Interviewer: This site mixes exposed aromatic and aliphatic side chains with several lysines, so a binder has to cover greasy surface without stranding charges. The target is maleylacetoacetate isomerase from Paramecium: MSYTLYGFAMSSCTQRIRSILNYKKIPYTQVSVNFVKKEQLSEEYKKIHPRQIIPALVTPEGHSLIESVAIAEYLEEVHPEKPILPKNKIQRAQVRAIAEYINSSIQPFQHLGIQQYINSHSEKQLEWKDQWTHWNMLGISNLEKSISRTRGRFSVGDQLTLADILIYCQVDSAQTRFGLDFGQYHNIMNIYYNVNNIKEIEQSRGIYQKDFPK

The starting binder is a nanobody: QVQLQESGGGLVQPGGSLRLSCAASGRTYSDSAMGWFRQAPGKGREFVASIWIATGGTDYTDSVKGRFTISRDNAKNTMYLQMNNLKPEDTATYYCARIELVPFFSDIGLLDHWGQGTQVTVSS

Computed backbone of the complex, before any changes:
Amino acid sequence: MSYTLYGFAMSSCTQRIRSILNYKKIPYTQVSVNFVKKEQLSEEYKKIHPRQIIPALVTPEGHSLIESVAIAEYLEEVHPEKPILPKNKIQRAQVRAIAEYINSSIQPFQHLGIQQYINSHSEKQLEWKDQWTHWNMLGISNLEKSISRTRGRFSVGDQLTLADILIYCQVDSAQTRFGLDFGQYHNIMNIYYNVNNIKEIEQSRGIYQKDFPK
Amino acid sequence: QVQLQESGGGLVQPGGSLRLSCAASGRTYSDSAMGWFRQAPGKGREFVASIWIATGGTDYTDSVKGRFTISRDNAKNTMYLQMNNLKPEDTATYYCARIELVPFFSDIGLLDHWGQGTQVTVSS
């Protein structure tokens, strides 16, 4: 029995889970949920993810797990080999602070629903790409400052952690989809390249998945 | 703002053909698809065909493969659905859609833009 990952090549949250599964060498099957065809709206998928979004991870025992950081914490707990959280309690808190910052202080403001809500109350219209880019660049600039205080080879010390995976997915998506340039953020980019040298994580990029559009 | 205008629906006998058009305006992102969906009375909306704006790659639901062809004229910013060998089961309101993929963590769904629909009736 193995895990089933429901996702899509272009989803950064799916990339987080794919990276962790590959890094820990956990066996899984990928199932593409094609949002263009509205496959997420099927009654079958609604049973897997009540909010009908991605990713979802179904365990070998048949339990559906959702929310990518919660899934990551579960995988760390059940599969402690090749850990993505440090044993040191202060460093664990630092790793989780970075992950939470991305999930609570960057991504909610990139949400398409925010653009739609603002545009329904304004004569001037936001472009989603501009909104997305603004919050991504602001968030990366703040992370650059934060990780200068905690980093070694990686964002917190010298070992790969959950924080590095989230930073990697954030940067990779922005570069791949919008051609954004992070060259001025030397700490962020050094971490990005160090993470990219990990074969299992590099292979988890959306551009290498069978369901990547093109 | 994206605006979509459908045309080309009508009444046709079984075995006949129709060509639907969808004129689009507004900004386009390279990671967008356009598509046709249909809805019969009392049924849910179902996918018919799609085309990727950047690549021209197409996809079809099984029941229309070999009979329907989706295409796009980039110069006119217009999408077409050529429907051949029509069957009574194809009777529905046909909707044009532009579906923008959101490649990052920002939305639980796609940004969908819909036309108002055009009726296709295949009378037996």
């Amino acid at each position: 029995m193995s895990y089933t990952l429901y996702g899509f090549a272009m989803s950064s949250c799916t990339q987080r889970i794919r990276s962790i599964l590959n890094y820990k060498k956990i066996p899984y099957t990928q199932v593409s949920v094609n949002f263009v065809k509205k496959e997420q709206l099927s009654e079958e998928y609604k049973k897997i993810h009540p909010r009908q979004i991605i990713p979802a991870l179904v365990t070998p025992e048949g339990h559906s797990l959702i929310e990518s950081v919660a899934i990551a914490e579960y995988l760390e707990e059940v599969h402690p080999e090749k850990p993505i959280l440090p044993k040191n309690k202060i460093q664990r808190a630092q790793v989780r602070a970075i992950a939470e910052y991305i999930n609570s202080s960057i991504q909610p403001f990139q949400h398409l629903g925010i653009q739609q809500y603002i545009n329904s109350h304004s004569e001037k219209q936001l472009e989603w790409k501009d909104q997305w880019t603004h919050w991504n660049m602001l968030g990366i600039s703040n992370l650059e400052k934060s990780i200068s205080r905690t980093r070694g080879r990686f964002s917190v010390g010298d070992q790969l952690t959950l924080a590095d995976i989230l930073i990697y997915c954030q940067v990779d998506s922005a570069q791949t989809r919008f051609g954004l340039d992070f060259g001025q953020y030397h700490n962020i980019m050094n971490i990005y390249y160090n993470v990219n040298n990990i074969k299992e994580i590099e292979q988890s990029r959306g551009i290498y998945q069978k369901d990547f559009p093109k | 703002q994206v605006q979509l205008q459908e045309s080309g629906g009508g009444l046709v006998q079984p075995g006949g053909s129709l060509r639907l058009s969808c004129a689009a305006s507004g900004r386009t992102y390279s990671d967008s698809a356009m598509g046709w969906f249909r809805q019969a009375p009392g049924k849910g909306r179902e996918f018919v065909a799609s085309i990727w704006i950047a690549t021209g790659g197409t996809d079809y639901t099984d029941s229309v493969k070999g009979r329907f062809t989706i295409s796009r004229d980039n110069a006119k910013n217009t999408m077409y659905l050529q429907m051949n060998n029509l069957k009574p089961e194809d009777t529905a309101t046909y909707y044009c859609a532009r579906i923008e993929l959101v490649p990052f963590f920002s939305d639980i769904g796609l940004l969908d833009h819909w036309g108002q629909g055009t009726q296709v009736t295949v009378s037996s």

How should we read the comparisons?

Designer: All structures and shifts in binding come from computation, with no measurement to confirm them. Each step mutates the incumbent, the best binder so far. Numbering runs sequentially along each chain, not by an antibody scheme.

Interviewer: The first step combines A33→L, V102→M and L111→F. In CDR1, A33 touches target V36; in CDR3, V102 meets target W128, and L111 meets target L112 and Q116.

Designer: The variant is predicted to bind far more weakly, and it has no reliable pose. All three side chains grow, so crowding is plausible, but none can be singled out.

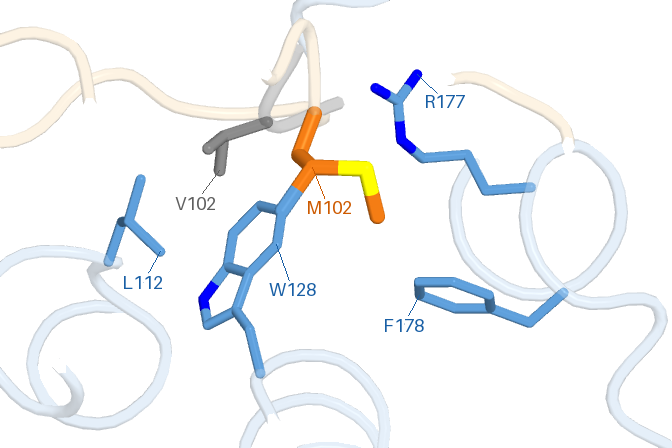
V102→M near target L112, W128, R177 and F178, with the old side chain gray, the new one orange and target residues blue. Throughout, dashed lines are the polar contacts of just the one model drawn; only those that persist from model to model count as bonds in the text.

Interviewer: What about Y29→D? This CDR1 tyrosine hydrogen-bonds to target E127 and lies against target K129.

Designer: It is predicted to be tolerated, with essentially no change. Aspartate forms a salt bridge with K129, which may offset the lost hydrogen bond and packing. The incumbent stays.

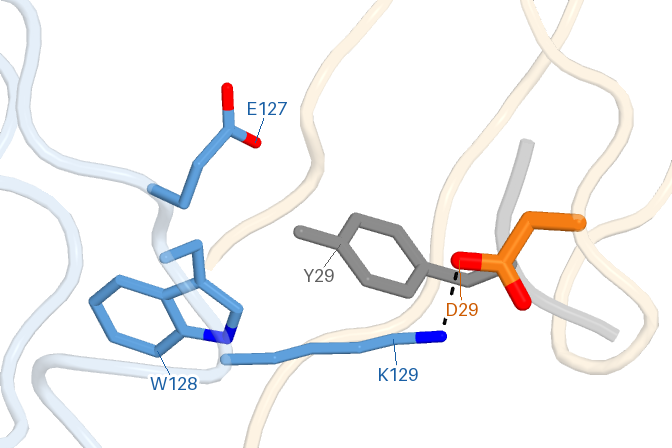
Y29→D beside target E127, W128 and K129.

Interviewer: Next are I99→T and P103→N in CDR3. I99 contacts target V36, and P103 sits against target W128, R177 and F178.

Designer: The calculation strongly disfavors the pair and leaves its placement uncertain. Both put polar groups against largely nonpolar partners, and losing proline may also loosen the loop.

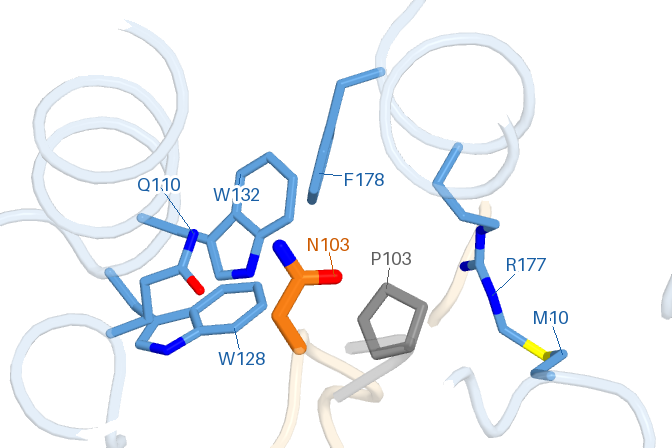
P103→N, overlaid on the earlier pose, near target W128, W132, R177 and F178.

Interviewer: And I99→F, D107→E and L111→G, all in CDR3? I99 rests on target V36, D107 grazes target H111, and L111 covers target L112 and Q116.

Designer: This is expected to be a weaker binder, with no dependable geometry. Glycine gives up leucine's packing surface, and phenylalanine may not fit where isoleucine does, though both explanations are guesses.

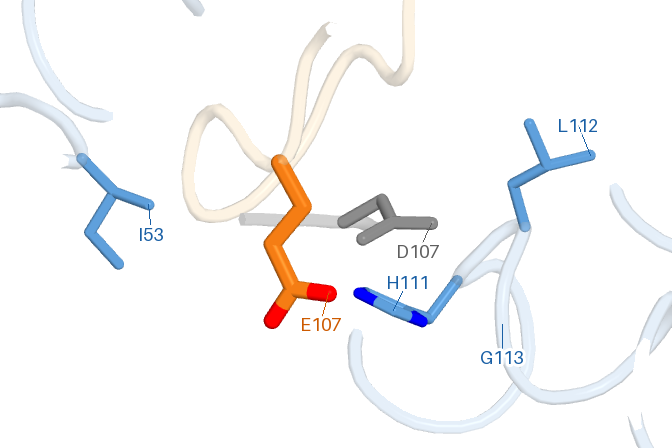
D107→E near target I53, H111, L112 and G113.

Interviewer: Now take D31→W, I108→L and L110→R. In CDR1, D31 touches target M10 and pairs with target R177. In CDR3, L110 leans on target F35, which I108 only brushes.

Designer: Together they are predicted to be damaging, and the complex is not modelled with confidence. Removing a salt bridge could contribute, as could putting a charge beside F35.

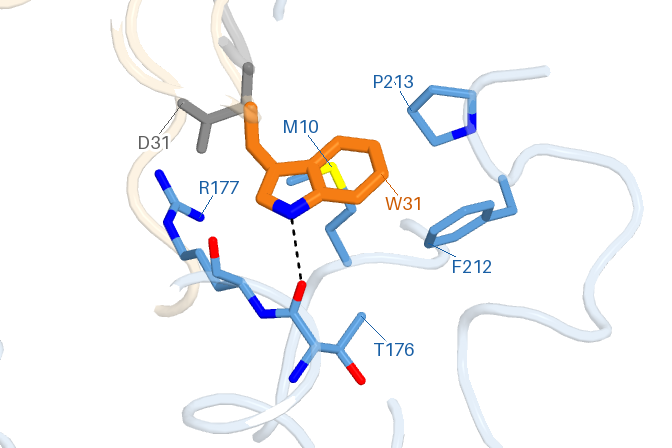
D31→W among target M10, T176, R177, F212 and P213.

Interviewer: How about S50→K with V102→I? S50, in CDR2, hardly reaches target V36, while V102 contacts target W128.

Designer: Binding is predicted to be much weaker, with no trustworthy pose. A lysine there might be repelled by nearby target K37. Both enlargements of V102 accompany large losses, but neither is made alone.

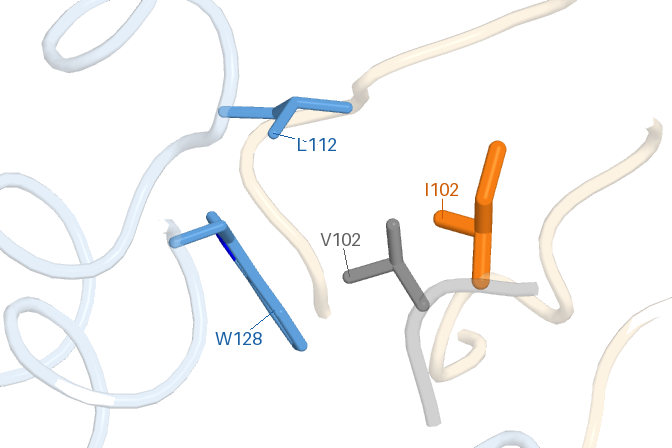
V102→I, overlaid on the earlier pose, beside target L112 and W128.

Interviewer: Then come S106→V and D107→E. These CDR3 residues make only glancing contact, with target Q107 and H111 respectively.

Designer: The pair is disfavored by the calculation, and no convincing pose emerges. Such faint contacts don't explain the loss; perhaps these residues help shape the loop.

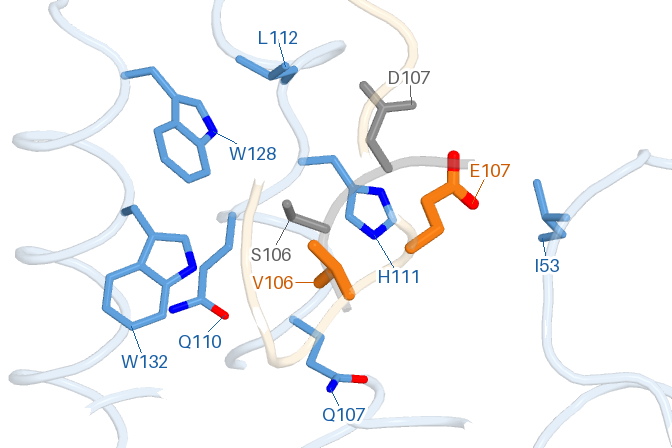
S106→V and D107→E near target I53, Q107, Q110 and H111.

Interviewer: What happens with T55→Y and L101→F? T55, in CDR2, touches target K214, and L101, in CDR3, touches target F8 and M10.

Designer: This variant is predicted to bind more tightly and becomes the incumbent. Y55 spreads across target F212, P213 and K214, while F101 keeps leucine's partners and adds target S11, F35 and I54. Binder G57 also gains a backbone hydrogen bond with K214, although binder F105 loses some packing. The broader rings probably cover nonpolar surface that the smaller residues miss, but their shares can't be separated.

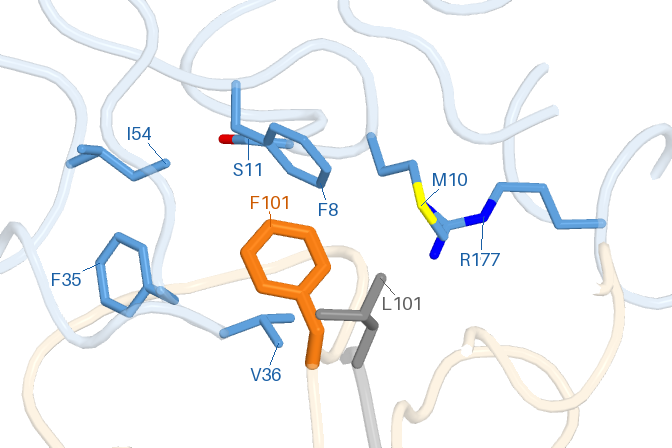
L101→F among target F8, M10, S11, F35, V36 and I54.

Interviewer: On that background, consider Y29→F, D59→E and D107→P. Y29 now packs against target W128 and K129 and hydrogen-bonds to the W128 backbone. D59, in CDR2, pairs with target K37, and D107 skims target I53.

Designer: The set is predicted to be severely damaging, and its pose is unresolved. Phenylalanine lacks the hydroxyl, glutamate changes the salt bridge's reach, and proline constrains the backbone. Since Y29→D is tolerated earlier, the hydroxyl alone seems an unlikely explanation.

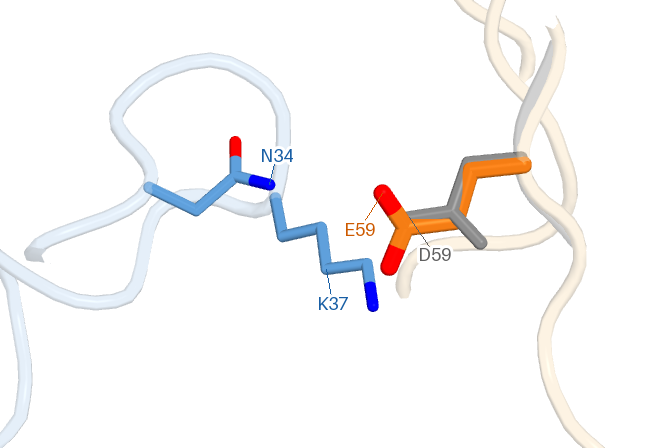
D59→E, overlaid on the earlier pose, beside target N34 and K37.

Interviewer: What of L110→T by itself? The leucine rests against target F35.

Designer: It is expected to be a much stronger binder, and it takes over as incumbent. Threonine still contacts F35 and adds a hydrogen bond to target K38. Its methyl and hydroxyl seem suited to this border between an aromatic ring and a charge. The pose also shifts: binder F101 reaches target V36, and binder P103 leaves target F178 while gaining target Q110 and a backbone hydrogen bond with target L112. The mutation earns the credit, but may act partly through that repositioning.

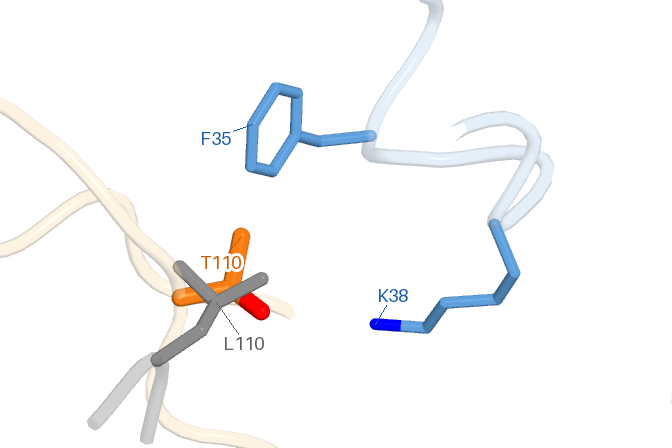
L110→T beside target F35 and K38, with the old binder overlaid on the new pose.

Interviewer: Next, G57→A and D112→E. G57, in CDR2, shares a backbone hydrogen bond with target K214, and D112, in CDR3, pairs with target K38.

Designer: The calculation disfavors them heavily. E112 keeps the salt bridge, but A57 touches target P213 and loses the backbone bond. Binder F104 also comes away from target I53 and H111. Glycine may allow a close approach that alanine hinders, though the longer acid could matter too.

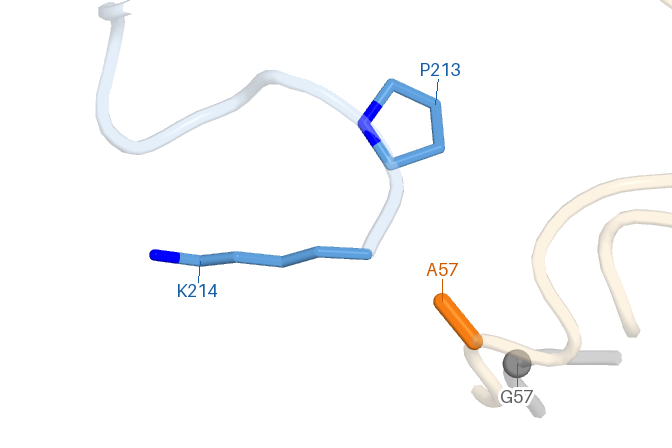
G57→A beside target P213 and K214.

Interviewer: And S50→Y, A54→R and F104→Y? S50 barely reaches target V36, A54 in CDR2 has no lasting contact, and F104 in CDR3 lies on target I53 and H111.

Designer: The combination is predicted to be advantageous and is the new incumbent. Y50 hydrogen-bonds to target N34 and packs against target V36 and K37. R54 makes no steady contact, and Y104 keeps the same partners. Filling the space at position 50 is the likeliest reason, though it isn't isolated. The gain comes even as binder R27 and D31 lose salt bridges to target E127 and R177.

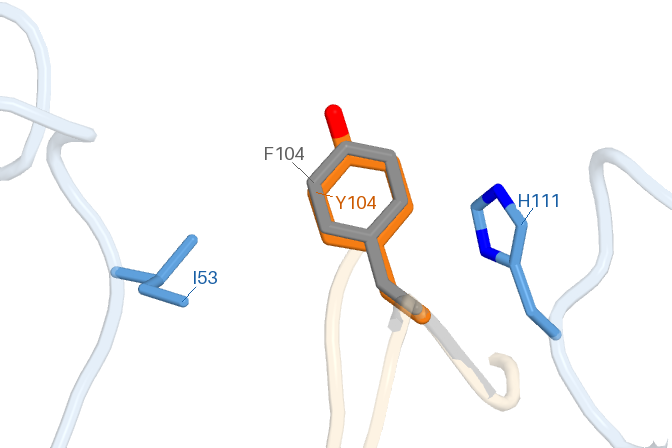
F104→Y beside target I53 and H111.

Interviewer: How do F101→W and P103→R fare? F101 contacts target F8, M10, F35 and V36. P103 contacts target Q110, W128 and W132 and bonds to the backbone of target L112.

Designer: Much weaker binding is predicted. W101 retains only F8 and F35, and R103 trades proline's contacts for a hydrogen bond to target S12. Binder D107 also loses the backbone hydrogen bonds it now makes to target S12 and C13. The larger residues probably unseat CDR3, and the return of both CDR1 salt bridges doesn't compensate.

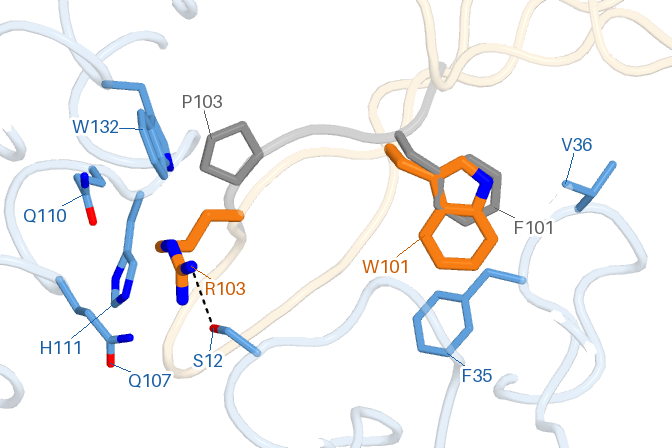
F101→W and P103→R near target S12, F35, V36, Q110 and W132.

Interviewer: Take Y29→S, Y104→F and D112→I. Y29 hydrogen-bonds to target E127 and packs along E127 through K129. Y104 covers target I53 and H111, and D112 pairs with target K38.

Designer: This is expected to be a far weaker binder. S29 scarcely touches K129, I112 has no stable partner, and F104 keeps the ring's contacts. Binder F37, in the framework, loses K38 as well. Stripping interactions from both lysines is a plausible cause.

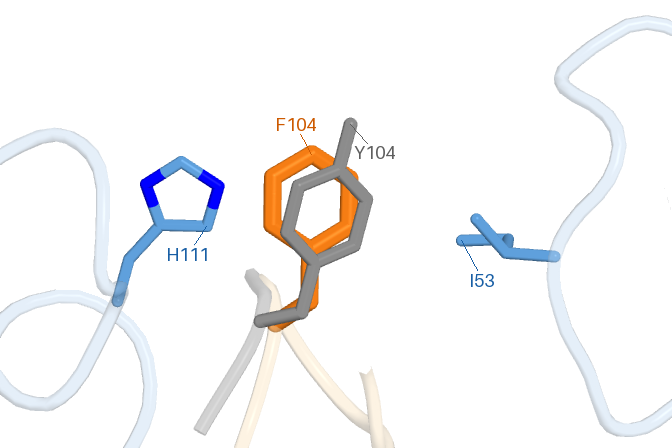
Y104→F beside target I53 and H111.

Interviewer: Suppose Y50→S and Y55→T restore the starting residues. Y50 engages target N34, V36 and K37, and Y55 spans target F212 through K214.

Designer: The reversal is predicted to bind more weakly. S50 just brushes V36. T55 contacts only K214, hydrogen-bonding to its backbone, while binder G57 loses its own bond there. That supports the tyrosines as a pair, probably for the surface they cover.

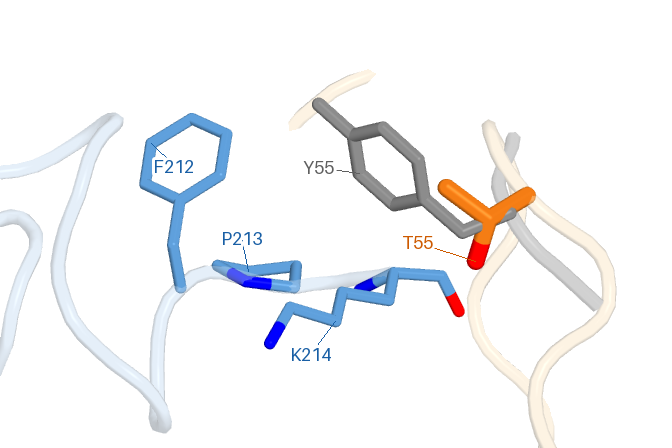
Y55→T beside target F212, P213 and K214.

Interviewer: What about Y104→M, F105→L and D107→E? Y104 touches target I53 and H111, and F105 packs on H111 and bonds to it through its own backbone. D107 nestles against target S11 and C13, hydrogen-bonding to S11 and the backbone of S12 and C13.

Designer: These are disfavored by the calculation. M104 and L105 keep only packing with H111, and E107 abandons the hydrogen bonds for contact with I53. Aspartate's shorter reach may suit that niche, but every variant containing E107 carries other mutations too.

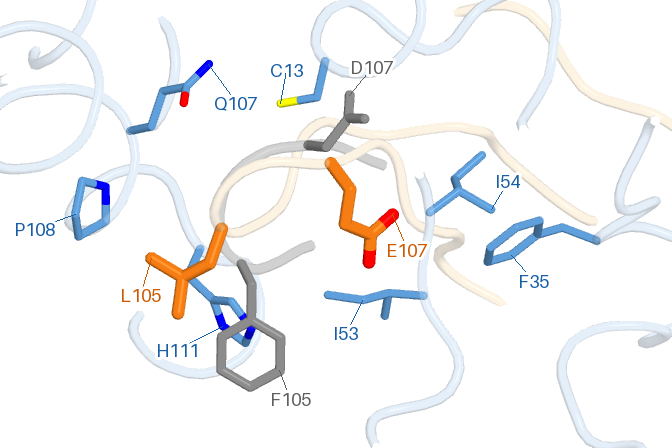
F105→L and D107→E near target C13, I53, I54 and H111.

Interviewer: Which design comes out best overall?

Designer: The one carrying S50→Y, A54→R, T55→Y, L101→F, F104→Y and L110→T. It is predicted to bind far more tightly than the start, with a confidently modelled interface: QVQLQESGGGLVQPGGSLRLSCAASGRTYSDSAMGWFRQAPGKGREFVAYIWIRYGGTDYTDSVKGRFTISRDNAKNTMYLQMNNLKPEDTATYYCARIEFVPYFSDIGTLDHWGQGTQVTVSS

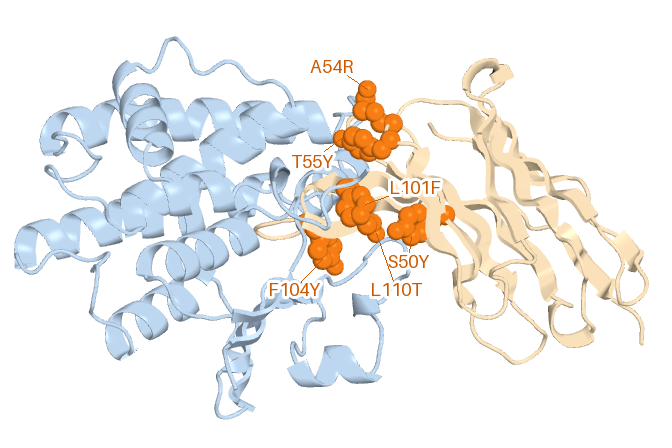
The final complex, with the target pale blue, the binder pale orange and side chains that differ from the start as orange spheres.

Interviewer: So what does this target want from a binder?

Designer: The predictions favor aromatic rings on its exposed patches: binder F101 against target F8, M10, F35 and V36, Y50 along target N34 to K37, and Y55 over target F212 to K214. They favor compact V102 and P103 by target W128, a ring at 104 by target H111, and glycine at 57. Polar groups do best with a matching partner: D59 for target K37, D112 for target K38, and D107 for target S11 to C13. The clearest single lesson is threonine at 110, bridging target F35 and K38.

The calculations argue against adding bulk at 102 and 103, going beyond phenylalanine at 101, lengthening those aspartates, or removing the lysines' partners. Those warnings come from combined mutations, so they are tentative for any one position. The CDR1 salt bridges appear dispensable, and the favored design instead relies on close packing and well-placed hydrogen bonds.